Student: The target is bacterial large ribosomal subunit protein uL10: MSLQRSEKEAVISEVSRLVAKAQTLVLAEYRGITVADMTKLRVQARSNGVRLSVLKNTLARRAVAGSAFDVLAGQMTGPLIYGFSEDAVAAAKVVAEFAKTNDKLVIRAGAFAGKALDVNGVKQLASIPSKEVLLAQLCGLLMSPISRTAVVLSALAAKKGEGEGVGQAQAVPA

The starting design is a 72-residue minibinder: SRMKRLLKRLYRRTKRRVRILRRMARRVRRRIRRRGATRETVRLMRIIKANIRNSKKMMKVISQLLILMRGE

How does it sit?

Tutor: Every structure and outcome here is a computed prediction, not an assay result. The binder's second helix lays Met58, Val61, Ile62 and Leu65 along a hydrophobic target surface formed by Leu134, Leu135, Leu138, Leu141 and Leu142. Its Gln64, Ile67 and Leu68 meet target Ile128, while Leu10 and Met24 add contacts from the first helix. Each design modifies the best so far, the parent.

Student: First come Arg13Tyr and Glu72Gln. Arg13 grazes target Ala174, and Glu72 forms a salt bridge with target Lys131. What is the consequence for binding?

Tutor: Predicted binding is unaltered. Tyr13 skims target Val151, and Gln72 only brushes Lys131. The salt bridge seems dispensable, as exposed ones often are.

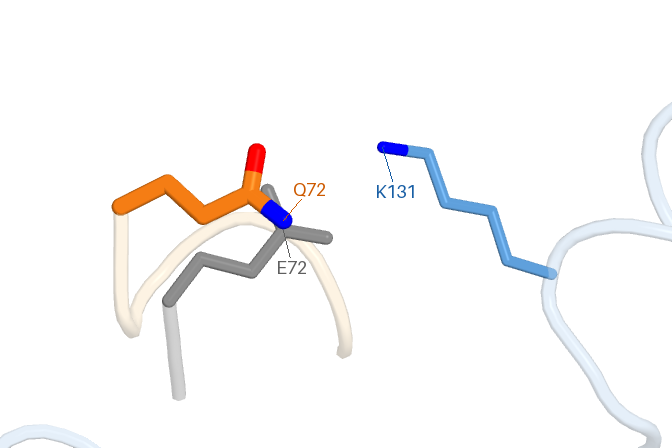
Glu72Gln near target Lys131, with the old binder overlaid on the new pose, the old side chain gray, the new orange and target residues blue. The close-ups each come from a single predicted structure, whose polar contacts are dashed; only those that persist from model to model count as bonds in the text.

Student: Arg17 brushes target Val172, and Leu44 has no stable contact. With Arg17Leu and Leu44Val, does the design retain, exceed or fall short of the parent's binding?

Tutor: It is predicted to retain it. Neither new side chain engages the target, so little is probably gained or lost.

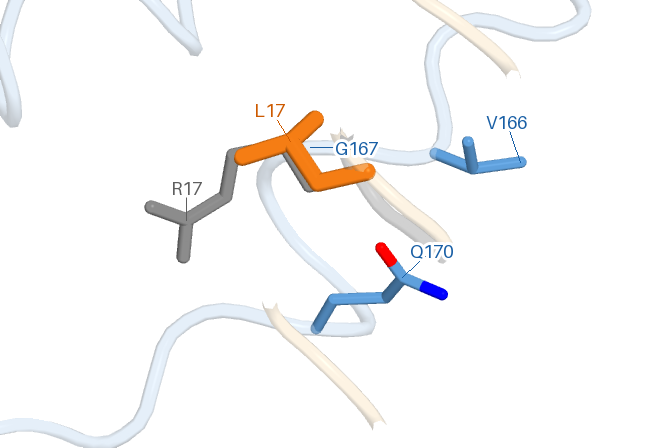
Arg17Leu with target Val166, Gly167 and Gln170, the old binder overlaid on the new pose.

Student: Next are Arg13Lys, Leu21Phe and Arg27His, where only Arg13 touches the target, faintly. Is binding lower or higher?

Tutor: Neither; the prediction is essentially the same. Lys13 makes no lasting contact, Phe21 rests on target Ala150 and Leu153, and His27 meets target Glu164. Added contacts need not bring a gain.

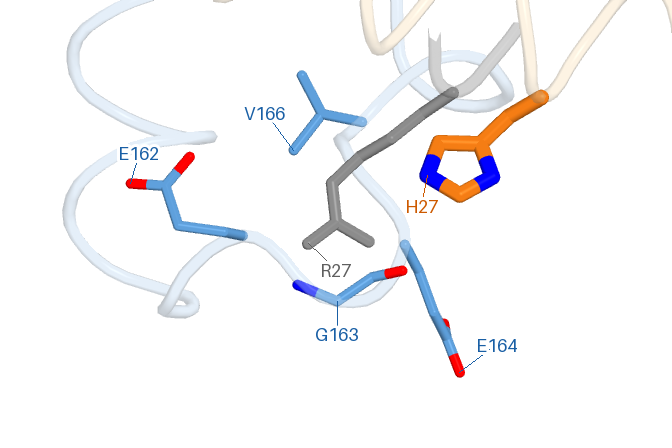
Arg27His with target Glu162, Glu164 and Val166.

Student: Glu40 is free of the target, Gln64 lies against its Ile128 and Leu134, and Glu72 pairs with its Lys131. What do Glu40Asp, Gln64Leu and Glu72Asp do to affinity?

Tutor: Nothing meaningful; computed affinity holds steady. Asp40 stays free, Leu64 keeps the same partners, and Asp72 keeps the bridge while hydrogen bonding to target Gln23. Binder Ile67 loses target Ile128, which might offset any benefit.

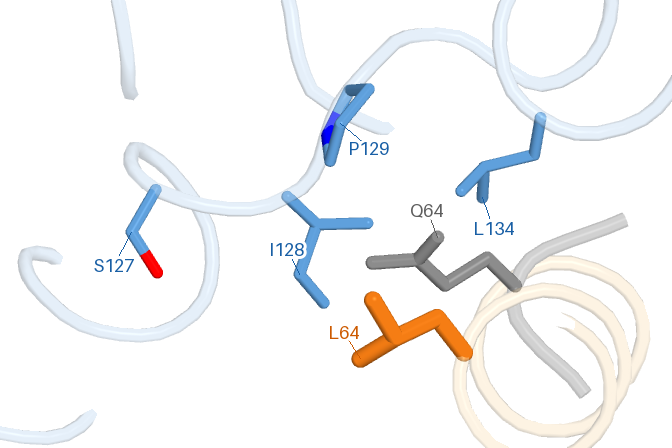
Gln64Leu with target Ile128 and Leu134.

Student: Leu21 lacks a steady partner, while Leu68 touches target Ile128, Lys131 and Leu134. Do Leu21Phe and Leu68His strengthen binding?

Tutor: Yes, predicted binding strengthens, making this the parent. Phe21 covers target Ala150 and Leu153. His68 meets target Val89, Ser130 and Lys131 and hydrogen bonds to the Pro129 backbone, while binder Arg70 gains target Phe112. Phe21 brought no gain in its earlier combination, so His68 may matter, but neither substitution is isolated.

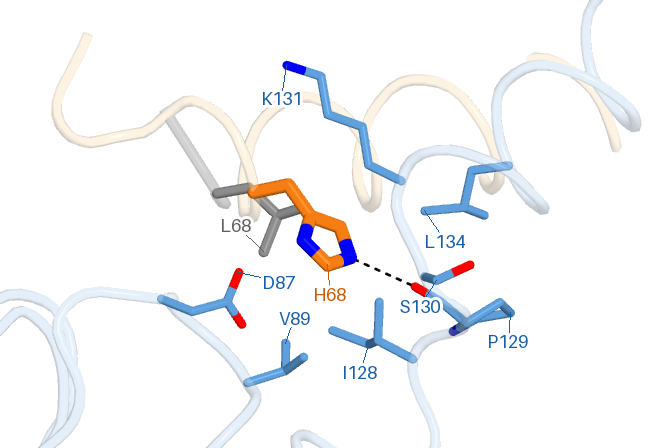
Leu68His with target Val89, Pro129, Ser130 and Lys131.

Student: In this parent, Arg16 has no partner, Glu40 forms a salt bridge with target Lys160, and Met69 grazes target Lys131. How would you summarise Arg16Trp, Glu40Gln and Met69Tyr?

Tutor: Expected binding is unchanged. Trp16 finds no stable contact, Gln40 loses the bridge, and Tyr69 leans on Lys131. These look like peripheral positions, where bulk buys little.

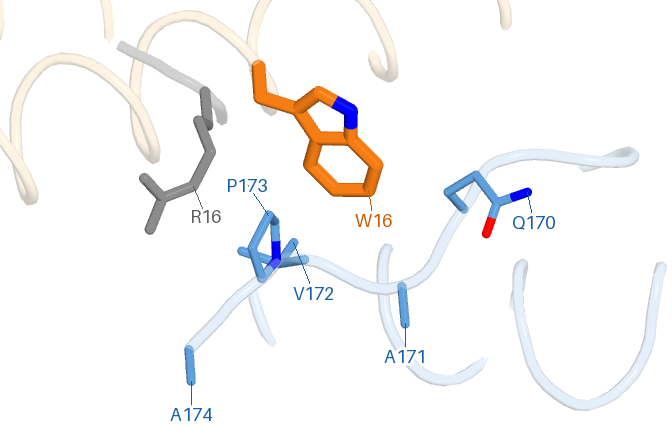
Arg16Trp with target residues Gln170 through Ala174.

Student: Phe21 covers target Ala150 and Leu153, Leu44 skims target Leu153 and Leu156, and Met58 sits on target Leu141 and Leu142. How do Phe21Asn, Leu44Tyr and Met58Leu compare with the parent?

Tutor: They match its predicted binding. Asn21 and Tyr44 have no steady contacts, while Leu58 keeps both target leucines. That suggests the ring at 21 is not essential and another hydrophobic residue can serve at 58.

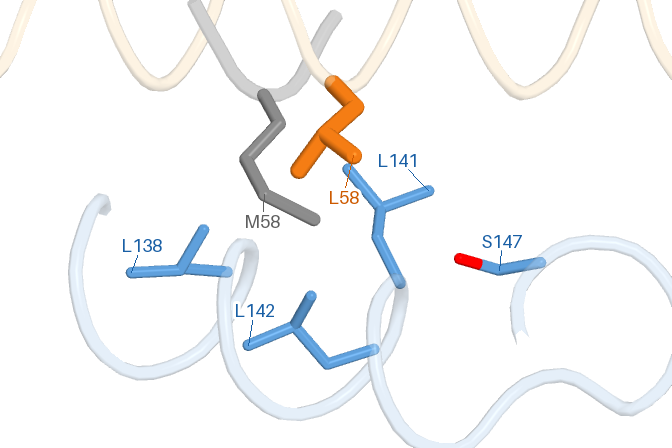
Met58Leu with target Leu138, Leu141 and Leu142.

Student: Met58 still rests on those leucines, and Arg70 on target Phe112 and Ala113. Is binding lower or higher after Met58Ile and Arg70Val?

Tutor: Higher, by prediction, and both carry forward. Ile58 touches only Leu141 and Val70 only Phe112, so contacts alone don't explain it. Valine may suit the aromatic ring better, and it removes a positive charge that began near target Lys115, but either substitution could be responsible.

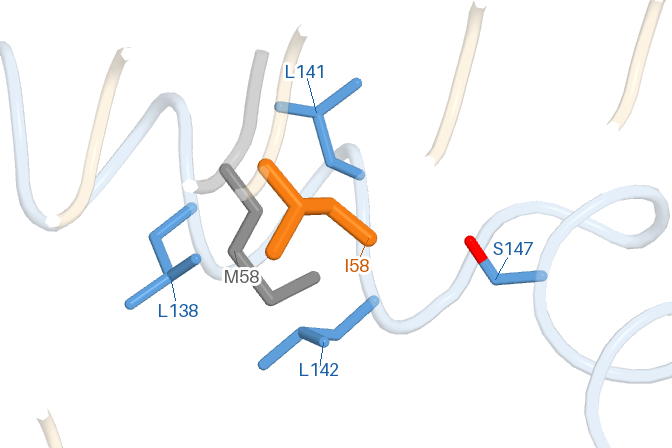
Met58Ile with target Leu138, Leu141 and Leu142.

Student: Asn51 contacts target Ala150, and Val61 contacts target Leu134, Gln137 and Leu138. What do Asn51Ser and Val61Ile do to affinity?

Tutor: Modelled affinity hardly moves. Ser51 only grazes its surroundings, while Ile61 also reaches target Leu141. There seems to be room for an extra methyl group, without evident reward.

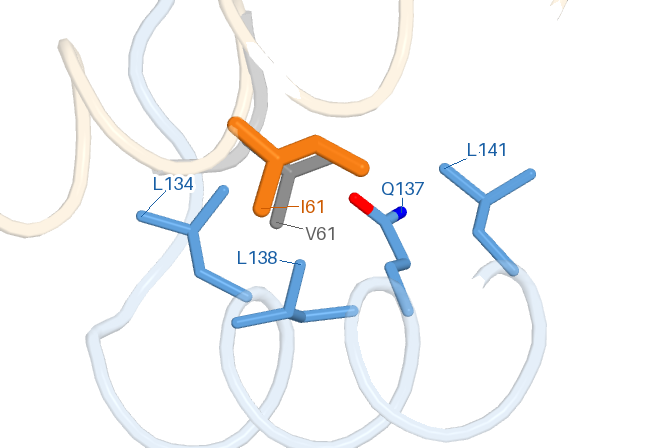
Val61Ile with target Leu134, Gln137, Leu138 and Leu141.

Student: Arg17 now lies against target Ser154, with Asn51 still on target Ala150. Do Arg17Lys and Asn51Tyr strengthen binding?

Tutor: No, predicted binding stays about the same. Lys17 brushes Ser154, and Tyr51 spans target Ile146 and Ala150. Fitting a ring suggests that 51 is not tightly enclosed.

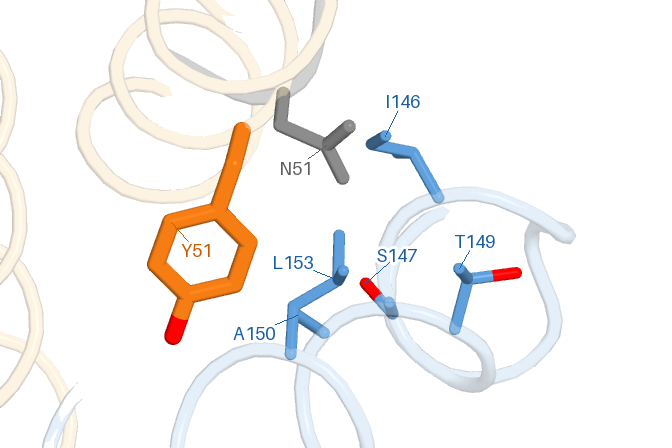
Asn51Tyr with target Ile146, Ala150 and Leu153.

Student: What follows from Phe21Tyr and Arg27Gln, given that Phe21 covers target Ala150 and Leu153, and Arg27 grazes target Glu162?

Tutor: Computed binding is unaltered, though the pose shifts. Tyr21 just reaches Ala150, and Gln27 skims target Val166. Again, close packing at 21 appears optional.

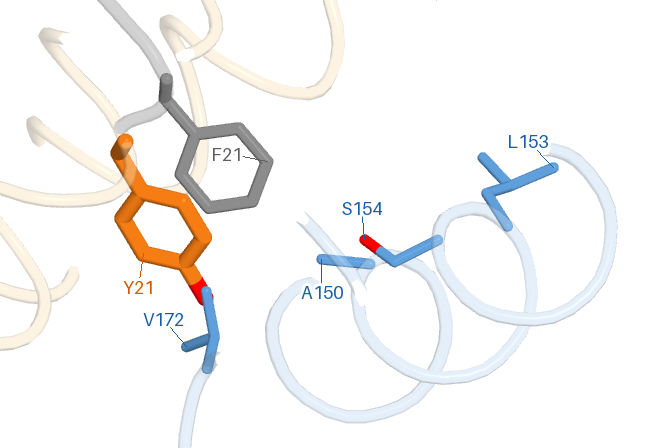
Phe21Tyr with target Ala150, Leu153 and Ser154.

Student: Asn51 touches target Ala150; His68 touches target Val89, Ser130 and Lys131 and bonds to the Pro129 backbone; Gly71 has no partner. Do Asn51Ala, His68Leu and Gly71Asn retain, exceed or fall short of the parent's binding?

Tutor: They are predicted to exceed it, giving a new parent. Ala51 keeps Ala150. Leu68 trades the hydrogen bond for hydrophobic contact with target Ile128 and Leu134, and Asn71 hydrogen bonds to target Gln23 and the Glu86 backbone. Asn71 may anchor the binder's tail, though the credit cannot be divided. Histidine at 68 is apparently not required.

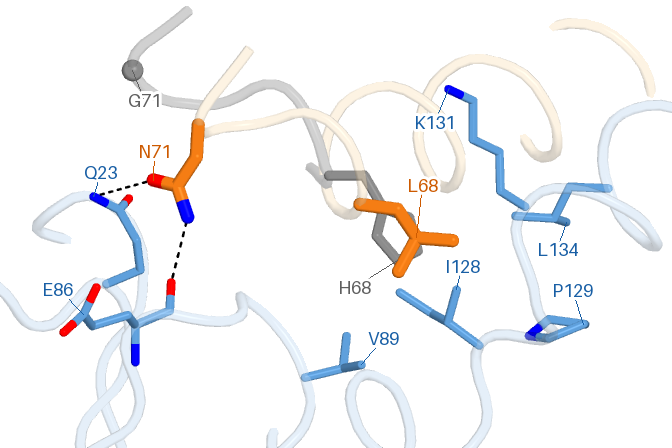
His68Leu and Gly71Asn with target Gln23, Glu86, Val89, Ile128 and Leu134.

Student: Gln64 meets target Ile128 and Leu134, Ile67 meets target Phe112 and Ile128, and Leu68 nestles among target Val89, Ile128, Ser130, Lys131 and Leu134. Is binding lower or higher with Gln64Asn, Ile67Arg and Leu68Ile?

Tutor: Much lower, in the prediction. Asn64 keeps its partners, but Arg67 loses Phe112, and Ile68 exchanges Val89 and Ser130 for target Ala88. Binder Asn71 also loses its bond to the Glu86 backbone. A charge in this hydrophobic cluster, or different branching at 68, could unsettle the tail; no single substitution can be blamed.

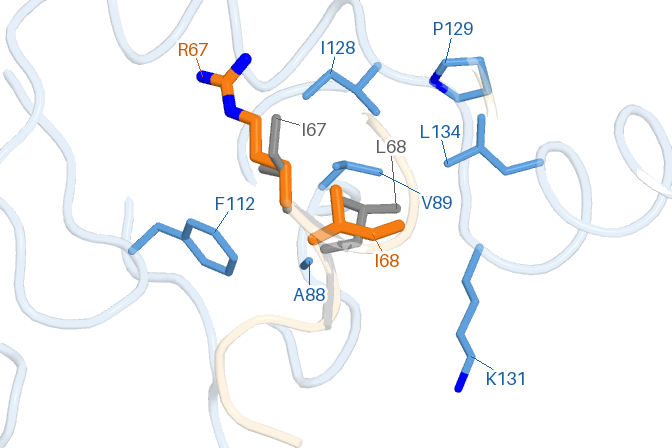
Leu68Ile and Ile67Arg with target Ala88, Val89, Phe112 and Ile128, the old binder overlaid on the new pose.

Student: Arg17 rests on target Ser154, and Ile58 now on both target Leu141 and Leu142. What do Arg17Tyr and Ile58Gly do to affinity?

Tutor: They lower predicted affinity sharply. Neither new residue holds a contact, and binder Leu10 loses Leu142. Since 17 has tolerated leucine and lysine, Gly58 is the likelier cause: it strips away hydrophobic packing and tends to destabilise helices.

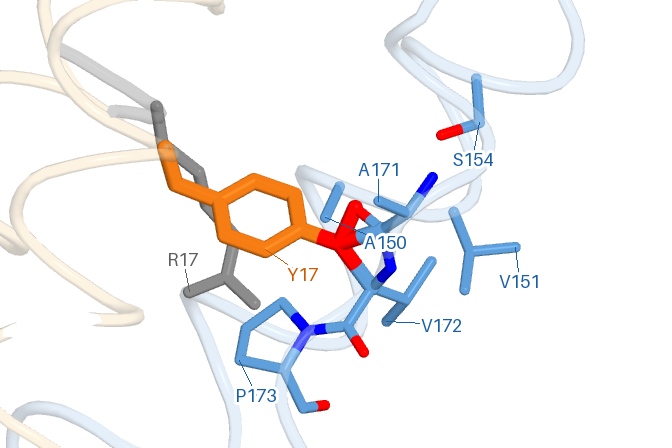
Arg17Tyr with target Ala150, Val151 and Ser154, among others.

Student: Do Arg17Asn and Ile47Thr strengthen binding? Arg17 has that Ser154 contact, and Ile47 skims target Ile146, Thr149 and Leu153.

Tutor: No, expected binding remains similar. Both replacements keep the same partners, suggesting that these edge positions accept smaller polar residues.

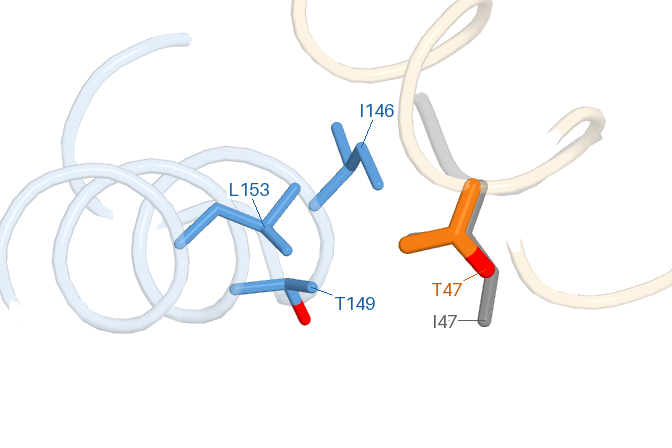
Ile47Thr with target Ile146, Thr149 and Leu153.

Student: Ala51 touches target Ala150, Lys56 has no partner, and Lys57 lies on target Leu141. What is the consequence of Ala51Val, Lys56Glu and Lys57Met?

Tutor: Predicted binding is unaltered. Val51 adds target Ile146, Glu56 stays free, and Met57 keeps Leu141, probably as lysine's hydrocarbon stem did. Binder Asn54 gains hydrogen bonds to target Ser144 and the Leu141 backbone while Arg17 loses Ser154, with no net benefit.

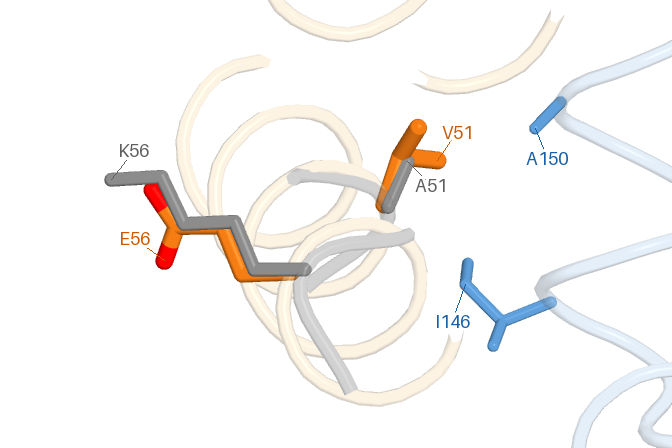
Ala51Val and Lys56Glu with target Ile146 and Ala150.

Student: Which design is best overall?

Tutor: The one carrying Leu21Phe, Asn51Ala, Met58Ile, Arg70Val and Gly71Asn, with Leu68 restored. Its predicted binding is far better than the starting design's, and its modelled interface is confident.

Its sequence is: SRMKRLLKRLYRRTKRRVRIFRRMARRVRRRIRRRGATRETVRLMRIIKAAIRNSKKIMKVISQLLILMVNE

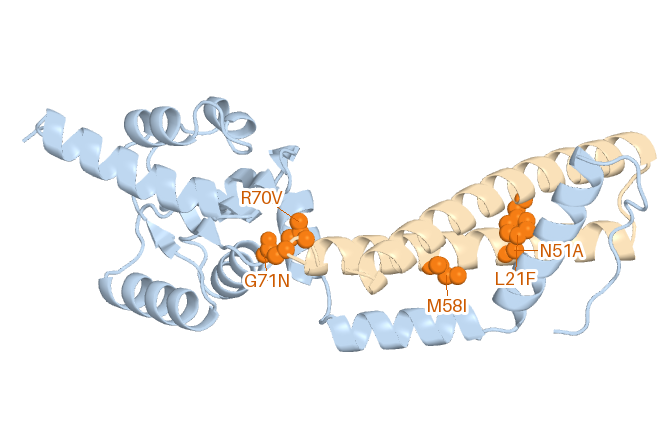
The whole final complex, with the target pale blue, the binder pale orange and side chains that differ from the start as orange spheres.

Student: What does this target want from a binder?

Tutor: The predictions favor hydrophobic side chains at binder positions 58, 61, 62 and 65, along the target's leucines from 134 to 142. They favor Ile67, Leu68 and Val70 against the patch around target Val89, Phe112 and Ile128, with Asn71 hydrogen bonding to target Gln23 and the Glu86 backbone, although these preferences come from combined substitutions. Binder positions 21 and 51 tolerate varied side chains, and the salt bridges appear optional. Avoid glycine at 58, at least alongside Tyr17, and the combination of Asn64, Arg67 and Ile68.